The target was a metallo-beta-lactamase domain-containing protein from a Spirochaetaceae bacterium, and the sequence used may represent a single domain. The binding site comprised the N-terminal strands and their connecting loop, together with a strand, a proline-containing loop and a helix near the C-terminus.

Target sequence: MIYVYTNRESGTNSYLLGSPSSDAAIMIDPGSFDGAVLRCIEDNGRHVSHILVTRPRAFHIDGIRTIKRIYDAQIIAPCRSLLSYDCTLIGDNQSLELDGFEVKTIAMPDHTRDSVVYVVDGMLFAGEVMSAGLVDVSASPYGRALLIETIRKTILTLPPDTVIFSSFGPPSTVGVERALSPDCLLAPPAAPP

The starting design was a helical minibinder of 92 residues: MFKFKDFSLEEIFEKALEIIKKRPKSHELTPLEQMVLGVILAKAGLEEEILDDFDEEDIERIKRWGELFDKFPEDYAKIFDLIVDSILEEYK

Modelled complex:
């Protein structure tokens, strides 16, 4: 079970996954945490066991202090600490079992040096890396080219029914991105007028 | 095949459209709102009154989602099935 919520100030998406086998829940990029999200968790008889961070940006982590006041949640991130909390450092090509979730990681070092993508039970959480036919614009042509190549080799080789959830914009699938993207990943989508 | 809970696809779309009409007009569309409007546009069309409330950029995104749903109906049905609880929870 997935619950998607959007911070309307930043426009960023945060995700809550309910465990299929326990009362645990995982939060991904919790940029905010309010009474509505708390009620969703508690009314379903759940608790937050883990927080997964794709990239340590304010709009991904600003909910963490509130979560940590309520739950003893383990923070998994591509860094050793966030907001003075210790994190479980995660890198490329790791596999974790988290309360009935199978979690795999893909590092995106040429994107941001400290960015990972999580693959959880047929869902991909891409953070800022991509959204619905758009690849994040990096600071250099080399950074963008290597990001596109990494996406092709590691994300677009996943099963085509893999759902892609991003920090911005609506979800898609690997199959949709393959169909839209052979020419679009080589050239960025045209900006609207 | 995808499943919706105890609601028909039409009932979910009607609730989601009603909810989108109630949102503050000054706020940008969320990703769920963009996708829901695009699916409704593809399946039933949107009334001109509803489209007049959105700027050109939002209308272009809504139309793009309608085209994507027409092209990839099974993919977006699966996405909708995954997120239907989020849509329904918003409006309890």
């Amino acid at each position: 079970m997935i619950y998607v919520y959007t911070n309307r100030e930043s426009g960023t998406n945060s995700y809550l996954l309910g465990s299929p086998s326990s009362d645990a829940a995982i939060m991904i990029d919790p940029g905010s945490f309010d009474g509505a999200v708390l009620r969703c968790i508690e009314d379903n008889g759940r608790h937050v066991s883990h927080i997964l961070v794709t990239r340590p940006r304010a709009f991904h982590i600003d909910g963490i202090r509130t979560i940590k006041r309520i739950y003893d949640a383990q923070i998994i991130a591509p860094c050793r600490s966030l907001l003075s909390y210790d994190c479980t450092l995660i890198g490329d090509n790791q596999s974790l079992e988290l309360d009935g979730f199978e979690v795999k990681t893909i590092a995106m070092p040429d994107h941001t040096r400290d960015s990972v993508v999580y693959v959880v039970d047929g869902m991909l959480f891409a953070g800022e890396v991509m959204s619905a036919g758009l690849v994040d614009v990096s600071a250099s042509p080399y950074g963008r080219a290597l990001l596109i190549e990494t996406i092709r080799k590691t994300i677009l080789t996943l099963p085509p029914d893999t759902v892609i959830f991003s920090s911005f914009g609506p979800p898609s699938t690997v199959g949709v991105e393959r169909a839209l993207s052979p020419d679009c990943l080589l050239a960025p989508p045209a900006a609207p007028p | 095949m995808f499943k919706f809970k105890d609601f028909s696809l039409e009932e979910i779309f009607e609730k989601a459209l009603e909810i989108i009409k109630k949102r503050p007009k000054s706020h940008e569309l969320t990703p769920l709102e963009q996708m829901v409007l695009g699916v409704i546009l593809a399946k039933a069309g949107l009334e001109e009154e509803i489209l007049d409330d959105f700027d050109e950029e939002d209308i272009e995104r809504i139309k793009r989602w309608g085209e994507l749903f027409d092209k990839f109906p099974e993919d977006y049905a699966k996405i909708f099935d995954l997120i239907v609880d989020s849509i329904l929870e918003e409006y309890k």

All structures and binding effects were computed, and none was measured experimentally. Each variant was made from, and compared with, the best design up to that point, termed the baseline.

S86V, in binder helix 5, was predicted to destabilize the complex. The serine had hydrogen-bonded to the backbone of target I2 and V4 while resting against Y3. Valine kept the Y3 contact but lost the bonds, suggesting that a hydroxyl was useful beside this strand. The edit was dropped.

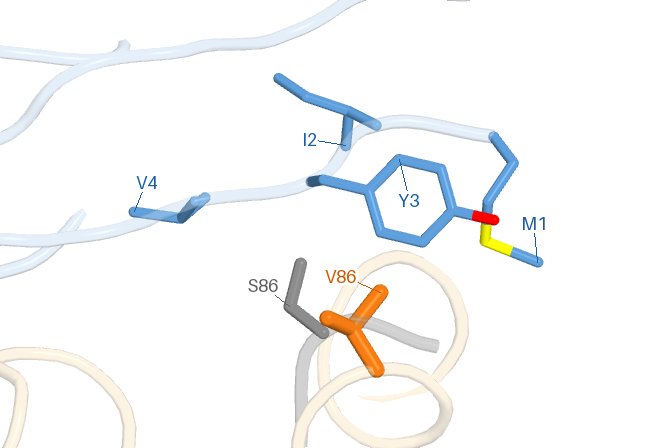
S86V beside target M1, I2, Y3 and V4, with the old side chain gray, the new one orange and target residues blue. Dashes in these pictures mark polar contacts in a single prediction; the discussion ignores those that don't recur across predictions.

F72L produced a large predicted loss and was rejected. In the loop before helix 5, the phenylalanine had covered target V176, A179 and L180. The leucine variant could not be placed reliably on the target, so its contacts were unknown. A smaller aliphatic side chain probably could not replace the broad ring on this hydrophobic patch.

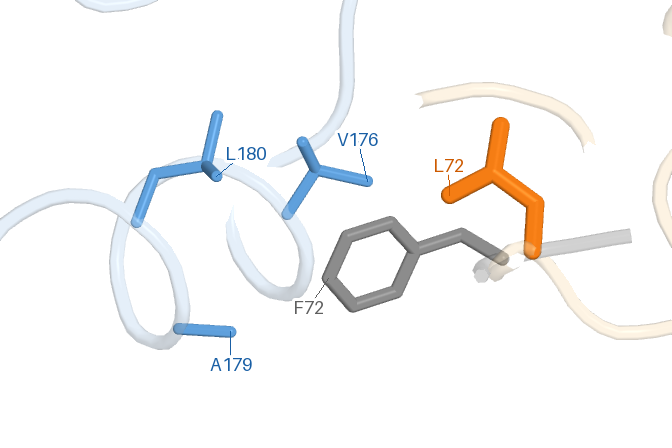
F72L near target V176, A179 and L180, with the variant superimposed on the earlier design's pose.

R64K, in helix 4, raised predicted affinity and became the baseline. The arginine had hydrogen-bonded to the backbone of target A132, whereas the lysine made no persistent target contact. Elsewhere, binder L82 gained contact with target I2. That added packing may have helped, but the local contacts did not explain the gain.

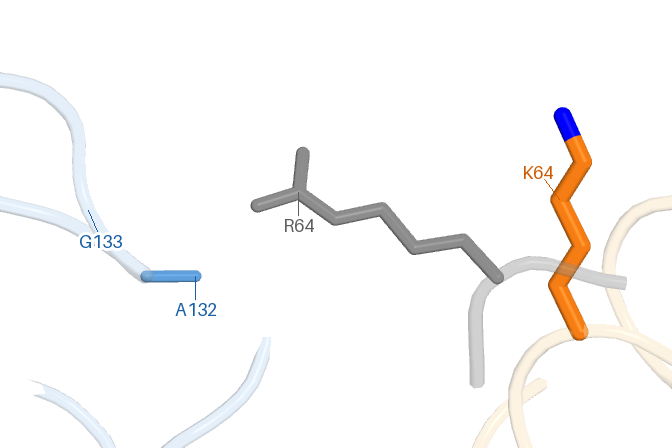
R64K alongside target A132 and G133.

G38M scored far below the baseline and was discarded. Neither residue at this helix 2 position touched the target consistently, so the contacts offered no explanation. Replacing glycine with a bulky side chain may have crowded the binder's own helices.

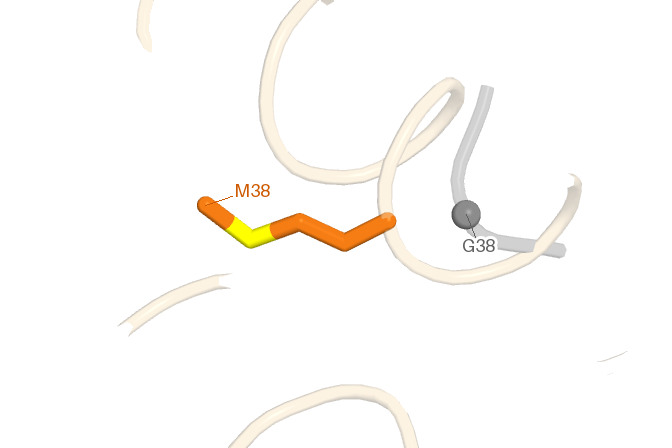
G38M, with no target residue close enough to be drawn.

With E28K, predicted affinity fell. Both residues at this binder loop position formed a backbone hydrogen bond to target R8. Binder M35 gained contact with target P171, while L82 lost target I2. The charge reversal brought no new interaction at position 28 and was not adopted.

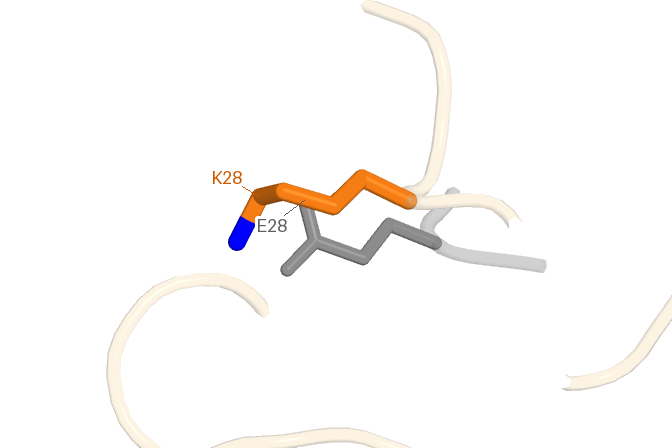
E28K, shown without target residues because none lies close enough.

The predicted effect of D75S, in helix 5, was negative. The aspartate had hydrogen-bonded to target T173 and lain against both T173 and V176, which the shorter serine only grazed. Binder K78 also lost contact with target V163. The reach and acceptor oxygens of the carboxylate appeared to suit the threonine better, and D75 was retained.

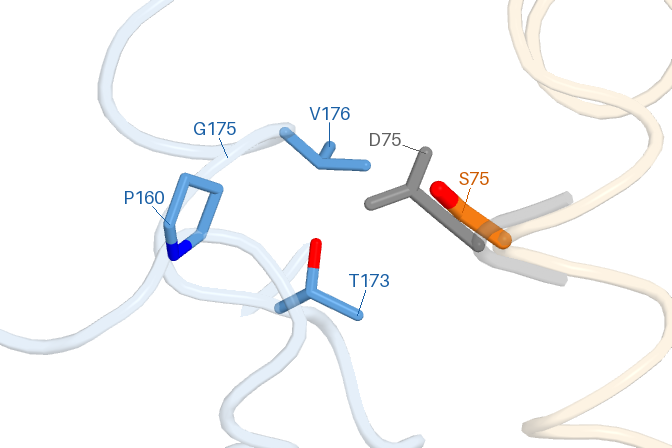
D75S with target P160, T173, G175 and V176.

P31M combined with F54L left predicted affinity essentially unchanged. In helix 2, the proline had touched target G169. Methionine instead reached V4, N13, P170 and P171, and formed a backbone hydrogen bond to T6, consistent with having the amide hydrogen that proline lacks. Loop position 54 had no stable target contact before or after. The broader interface gave no net benefit in this pair, and neither edit was kept.

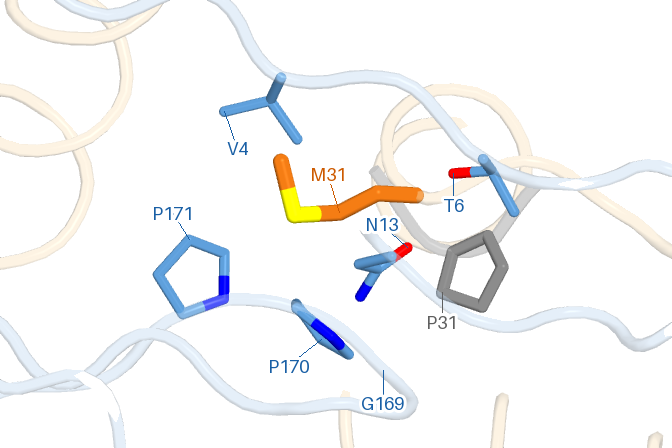
P31M among target V4, T6, N13, G169, P170 and P171.

R23Q gave a predicted loss and was set aside. Neither residue at this loop position engaged the target steadily, although the contact between binder L82 and target I2 disappeared. Any effect was presumably indirect.

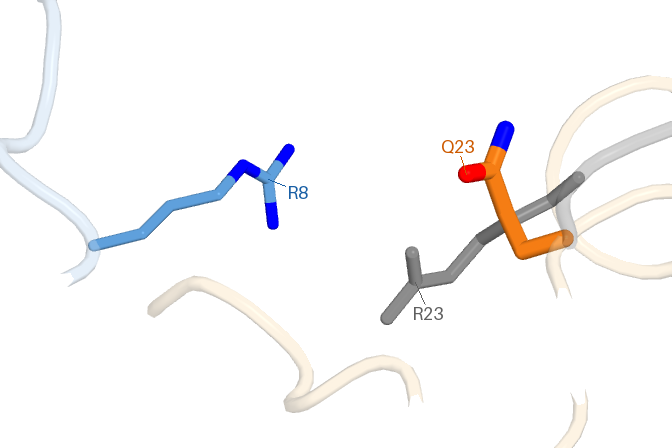
R23Q and target R8.

E28K together with P31M was predicted to stabilize the complex, and both edits entered the baseline. The binder shifted on the target. K28 kept the backbone hydrogen bond to target R8, added a bond between the two main chains, and lay along R8, E9 and G11. M31 exchanged the proline's G169 contact for V4, N13 and P171, with a backbone bond to T6.

In the new pose, binder R61 met target G169, and K64 touched A132 and bonded to its backbone. Binder D75 lost its hold on target T173, and K78 lost its bond to the D161 backbone. Since E28K alone had scored lower and P31M with F54L had been neutral, the two edits appeared to cooperate, perhaps by seating this segment more closely against the target's N-terminal loop.

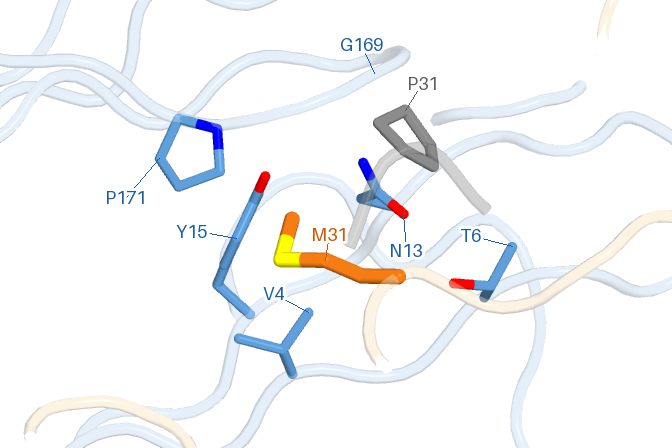
P31M near target V4, T6, N13, Y15, G169 and P171, with the old binder superimposed on the new pose.

I83L, in helix 5, was predicted to be neutral and was not carried forward. Both isomers rested against target F165, suggesting that the ring accepted either aliphatic shape. The bond between binder D75 and target T173 returned without a clear benefit.

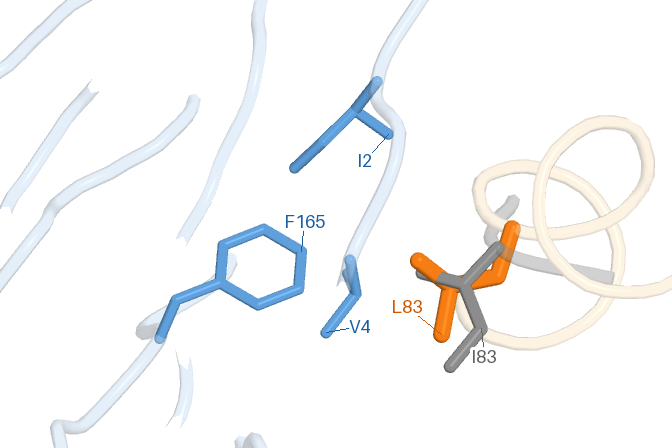
I83L with target I2, V4 and F165.

F72I with L82R was predicted to destabilize the complex strongly, and both were rejected. F72 had covered target V176, A179 and L180, while L82, in helix 5, had contacted I2, V163 and F165. No reliable binding arrangement emerged. Loss of the ring, as in F72L, and placement of a charge against a hydrophobic surface were both plausible causes, but they could not be separated.

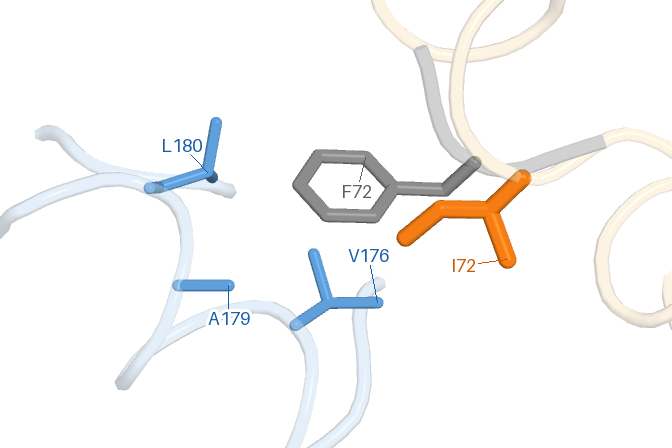
F72I near target V176, A179 and L180, with the variant overlaid on the earlier design's pose.

F2A scored level with the baseline and was not retained. Neither side chain at the binder's N-terminus made lasting contact with the target. A new contact between binder L68 and target A132 had no evident effect.

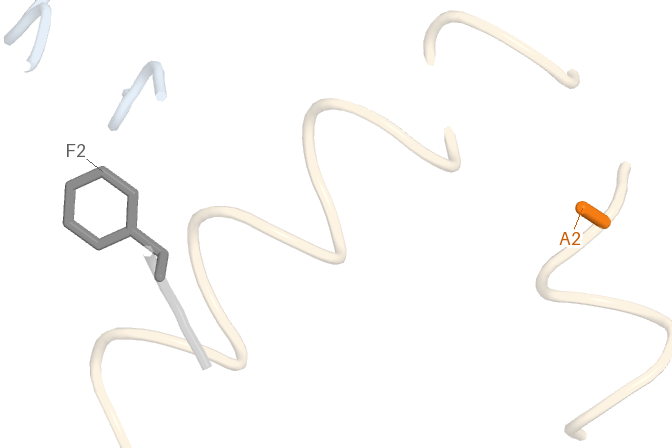
F2A, with the old binder overlaid on the new pose and no target residue near enough to show.

For S86R with E90K, predicted affinity fell sharply, and the pair was dropped. The serine had bonded to the backbone of target I2 and touched Y3, whereas arginine lay against M1 and I2 without that bond. Further along helix 5, K90 contacted Y3, which the glutamate had only brushed. Binder K64 lost its interactions with target A132, and L82 lost V163. Loss of the serine bond echoed S86V, although E90K may also have contributed.

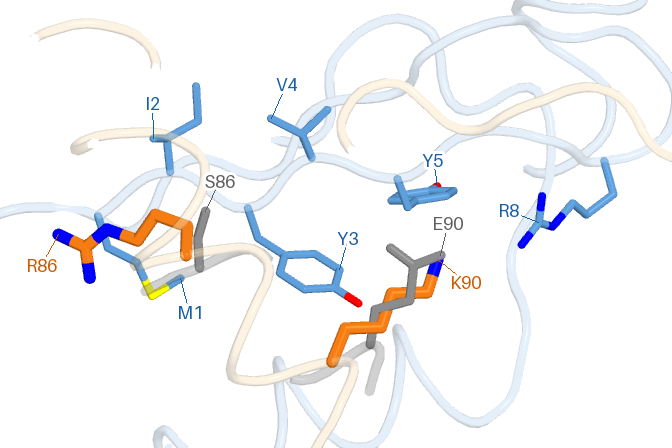
S86R and E90K beside target M1, I2, Y3, V4, Y5 and R8.

I19K with D70K yielded a predicted gain and became the baseline. In helix 1, I19 had made only marginal contact with target R8, and K19 made no steady contact. Position 70, in helix 4, had no persistent target partner with either residue. Binder D75 regained its bond to target T173, but this had also happened in the neutral I83L variant. The contacts therefore left the gain unexplained, and neither edit could be credited individually.

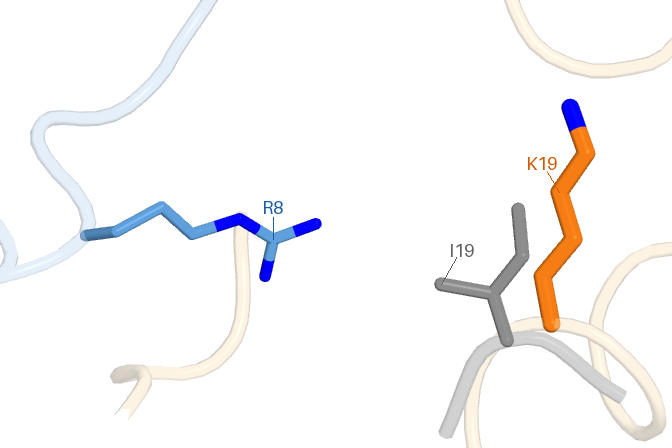
I19K and target R8.

K28H with L29Q had a strongly negative predicted effect and was rejected. Histidine preserved the main-chain pairing with target R8 and the contacts with R8, E9 and G11. It lost the other backbone bond to R8 but added contact with S10 and a bond to the E9 backbone. Position 29 went from grazing T6 and R8 to grazing only T6.

Elsewhere, binder M35 reached target P170 and P171, but R61 lost G169 and K64 lost A132. Binder K19 also came close to the like-charged target R8. That repulsion and the loosening of helix 4 may have outweighed the additions.

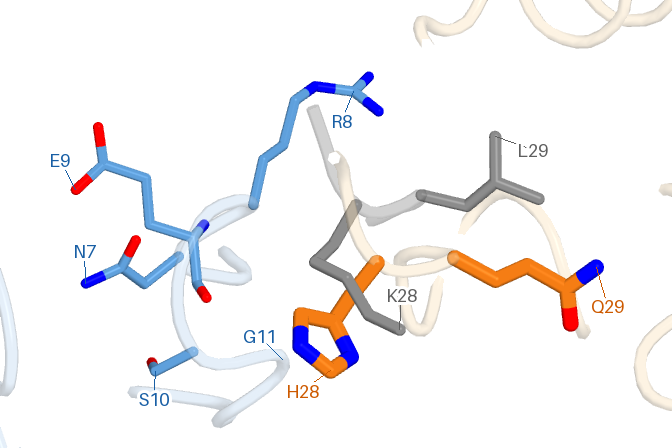
K28H and L29Q along target N7, R8, E9, S10 and G11.

L68I with I83L made little predicted difference, and the baseline stood. In helix 4, position 68 traded target P170 for S172 and V176, while position 83 stayed on F165. Binder M31 gained target G169 and P170, and Q34 gained P170. Conversely, binder K28 lost target E9, K64 lost P170, and Y76 lost its bond to the P171 backbone. These exchanges appeared to balance.

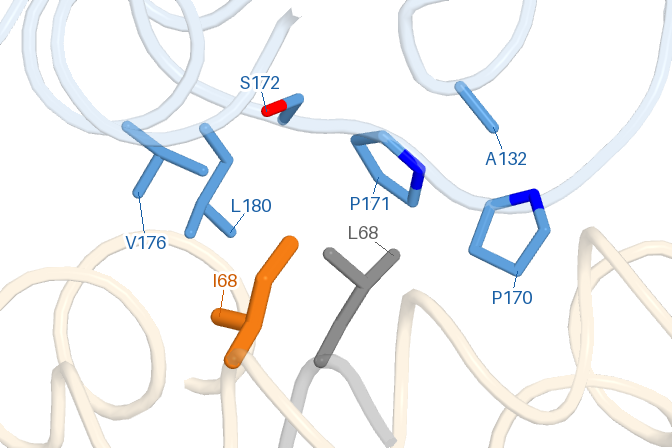
L68I among target A132, P170, P171, S172, V176 and L180.

M31N with S86T scored far below the baseline and was discarded. Asparagine gave up the methionine's contacts with target V4 and P171 and its backbone bond to T6. It instead bonded to N13 and the backbones of G11 and G169. Threonine preserved the serine's Y3 contact and V4 backbone bond, while also touching V4 and bonding to the I2 backbone.

Binder M35 and D75 gained contact with target P171 and T173, respectively, and K78 bonded to the D161 backbone. However, binder K28 lost its main-chain pairing with target R8 and its packing against R8 and E9. The polar replacement at position 31 may have unseated this loop, although a cost from the branched threonine could not be excluded.

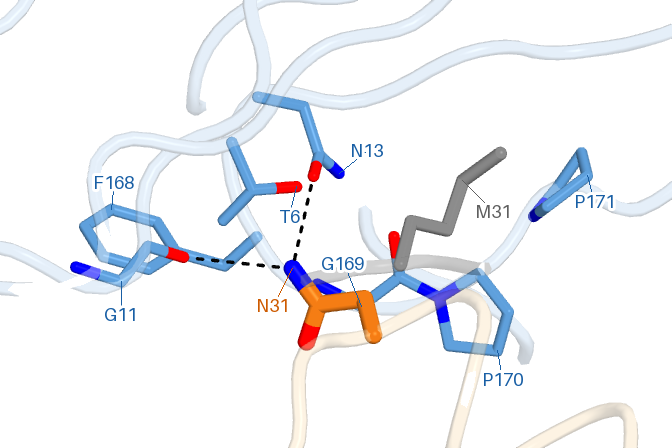
M31N with target T6, G11, N13, F168, G169, P170 and P171.

I83L alone, now on the baseline containing K19 and K70, again left predicted affinity about the same and was not kept. Leucine maintained the isoleucine's contact with target F165. Binder L32 gained target V4 and D85 gained Y3, without a discernible advantage.

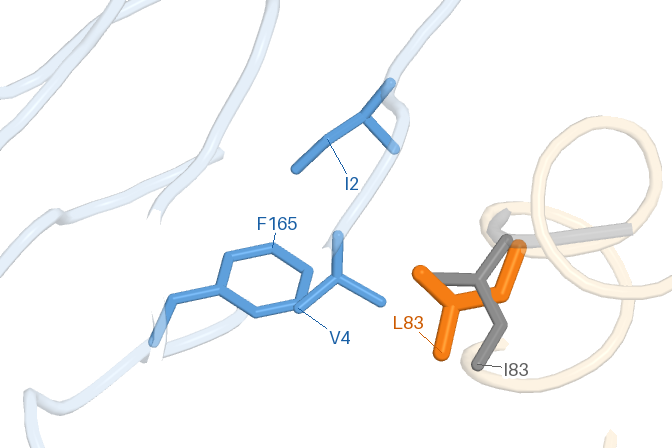
I83L beside target I2, V4 and F165.

The best design overall carried I19K, E28K, P31M, R64K and D70K. It scored far above the starting design, and its interface was predicted with confidence.

Final sequence: MFKFKDFSLEEIFEKALEKIKKRPKSHKLTMLEQMVLGVILAKAGLEEEILDDFDEEDIERIKKWGELFKKFPEDYAKIFDLIVDSILEEYK

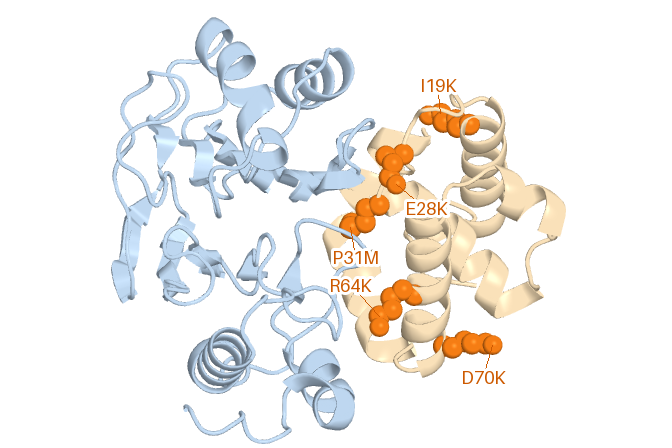
The final complex, with the target pale blue, the binder pale orange and side chains that differ from the start shown as orange spheres.

Overall, the predictions favored hydrophobic coverage of the target's C-terminal region. Binder F72 supplied an aromatic ring against target V176, A179 and L180. Binder I79 lay against V163 and P171 to T173, L82 against I2, M123, V163 and F165, and either isoleucine or leucine at 83 against F165. Binder W65 and L68 covered target P170, although W65 and I79 were never varied.

At the target's N-terminal strands and loop, the predictions favored binder K28 and M31 together, combining backbone bonds to R8 and T6 with long side chains for packing. Binder E33, also unvaried, formed a salt bridge with target R8. The preferred polar residues were a small hydroxyl at binder 86 for the target strand backbone, aspartate at 75 for T173, and lysine at 64 near A132. The pair K19 and K70 was favored for reasons the contacts did not reveal.

The predictions argued against removing the ring at 72, adding bulk at 38, shortening D75, replacing R23 with glutamine, or removing the hydroxyl at 86. Arginine at 82 or 86, asparagine at 31 and histidine at 28 were disfavored only as members of paired edits. Additional contacts or hydrogen bonds did not by themselves raise predicted affinity.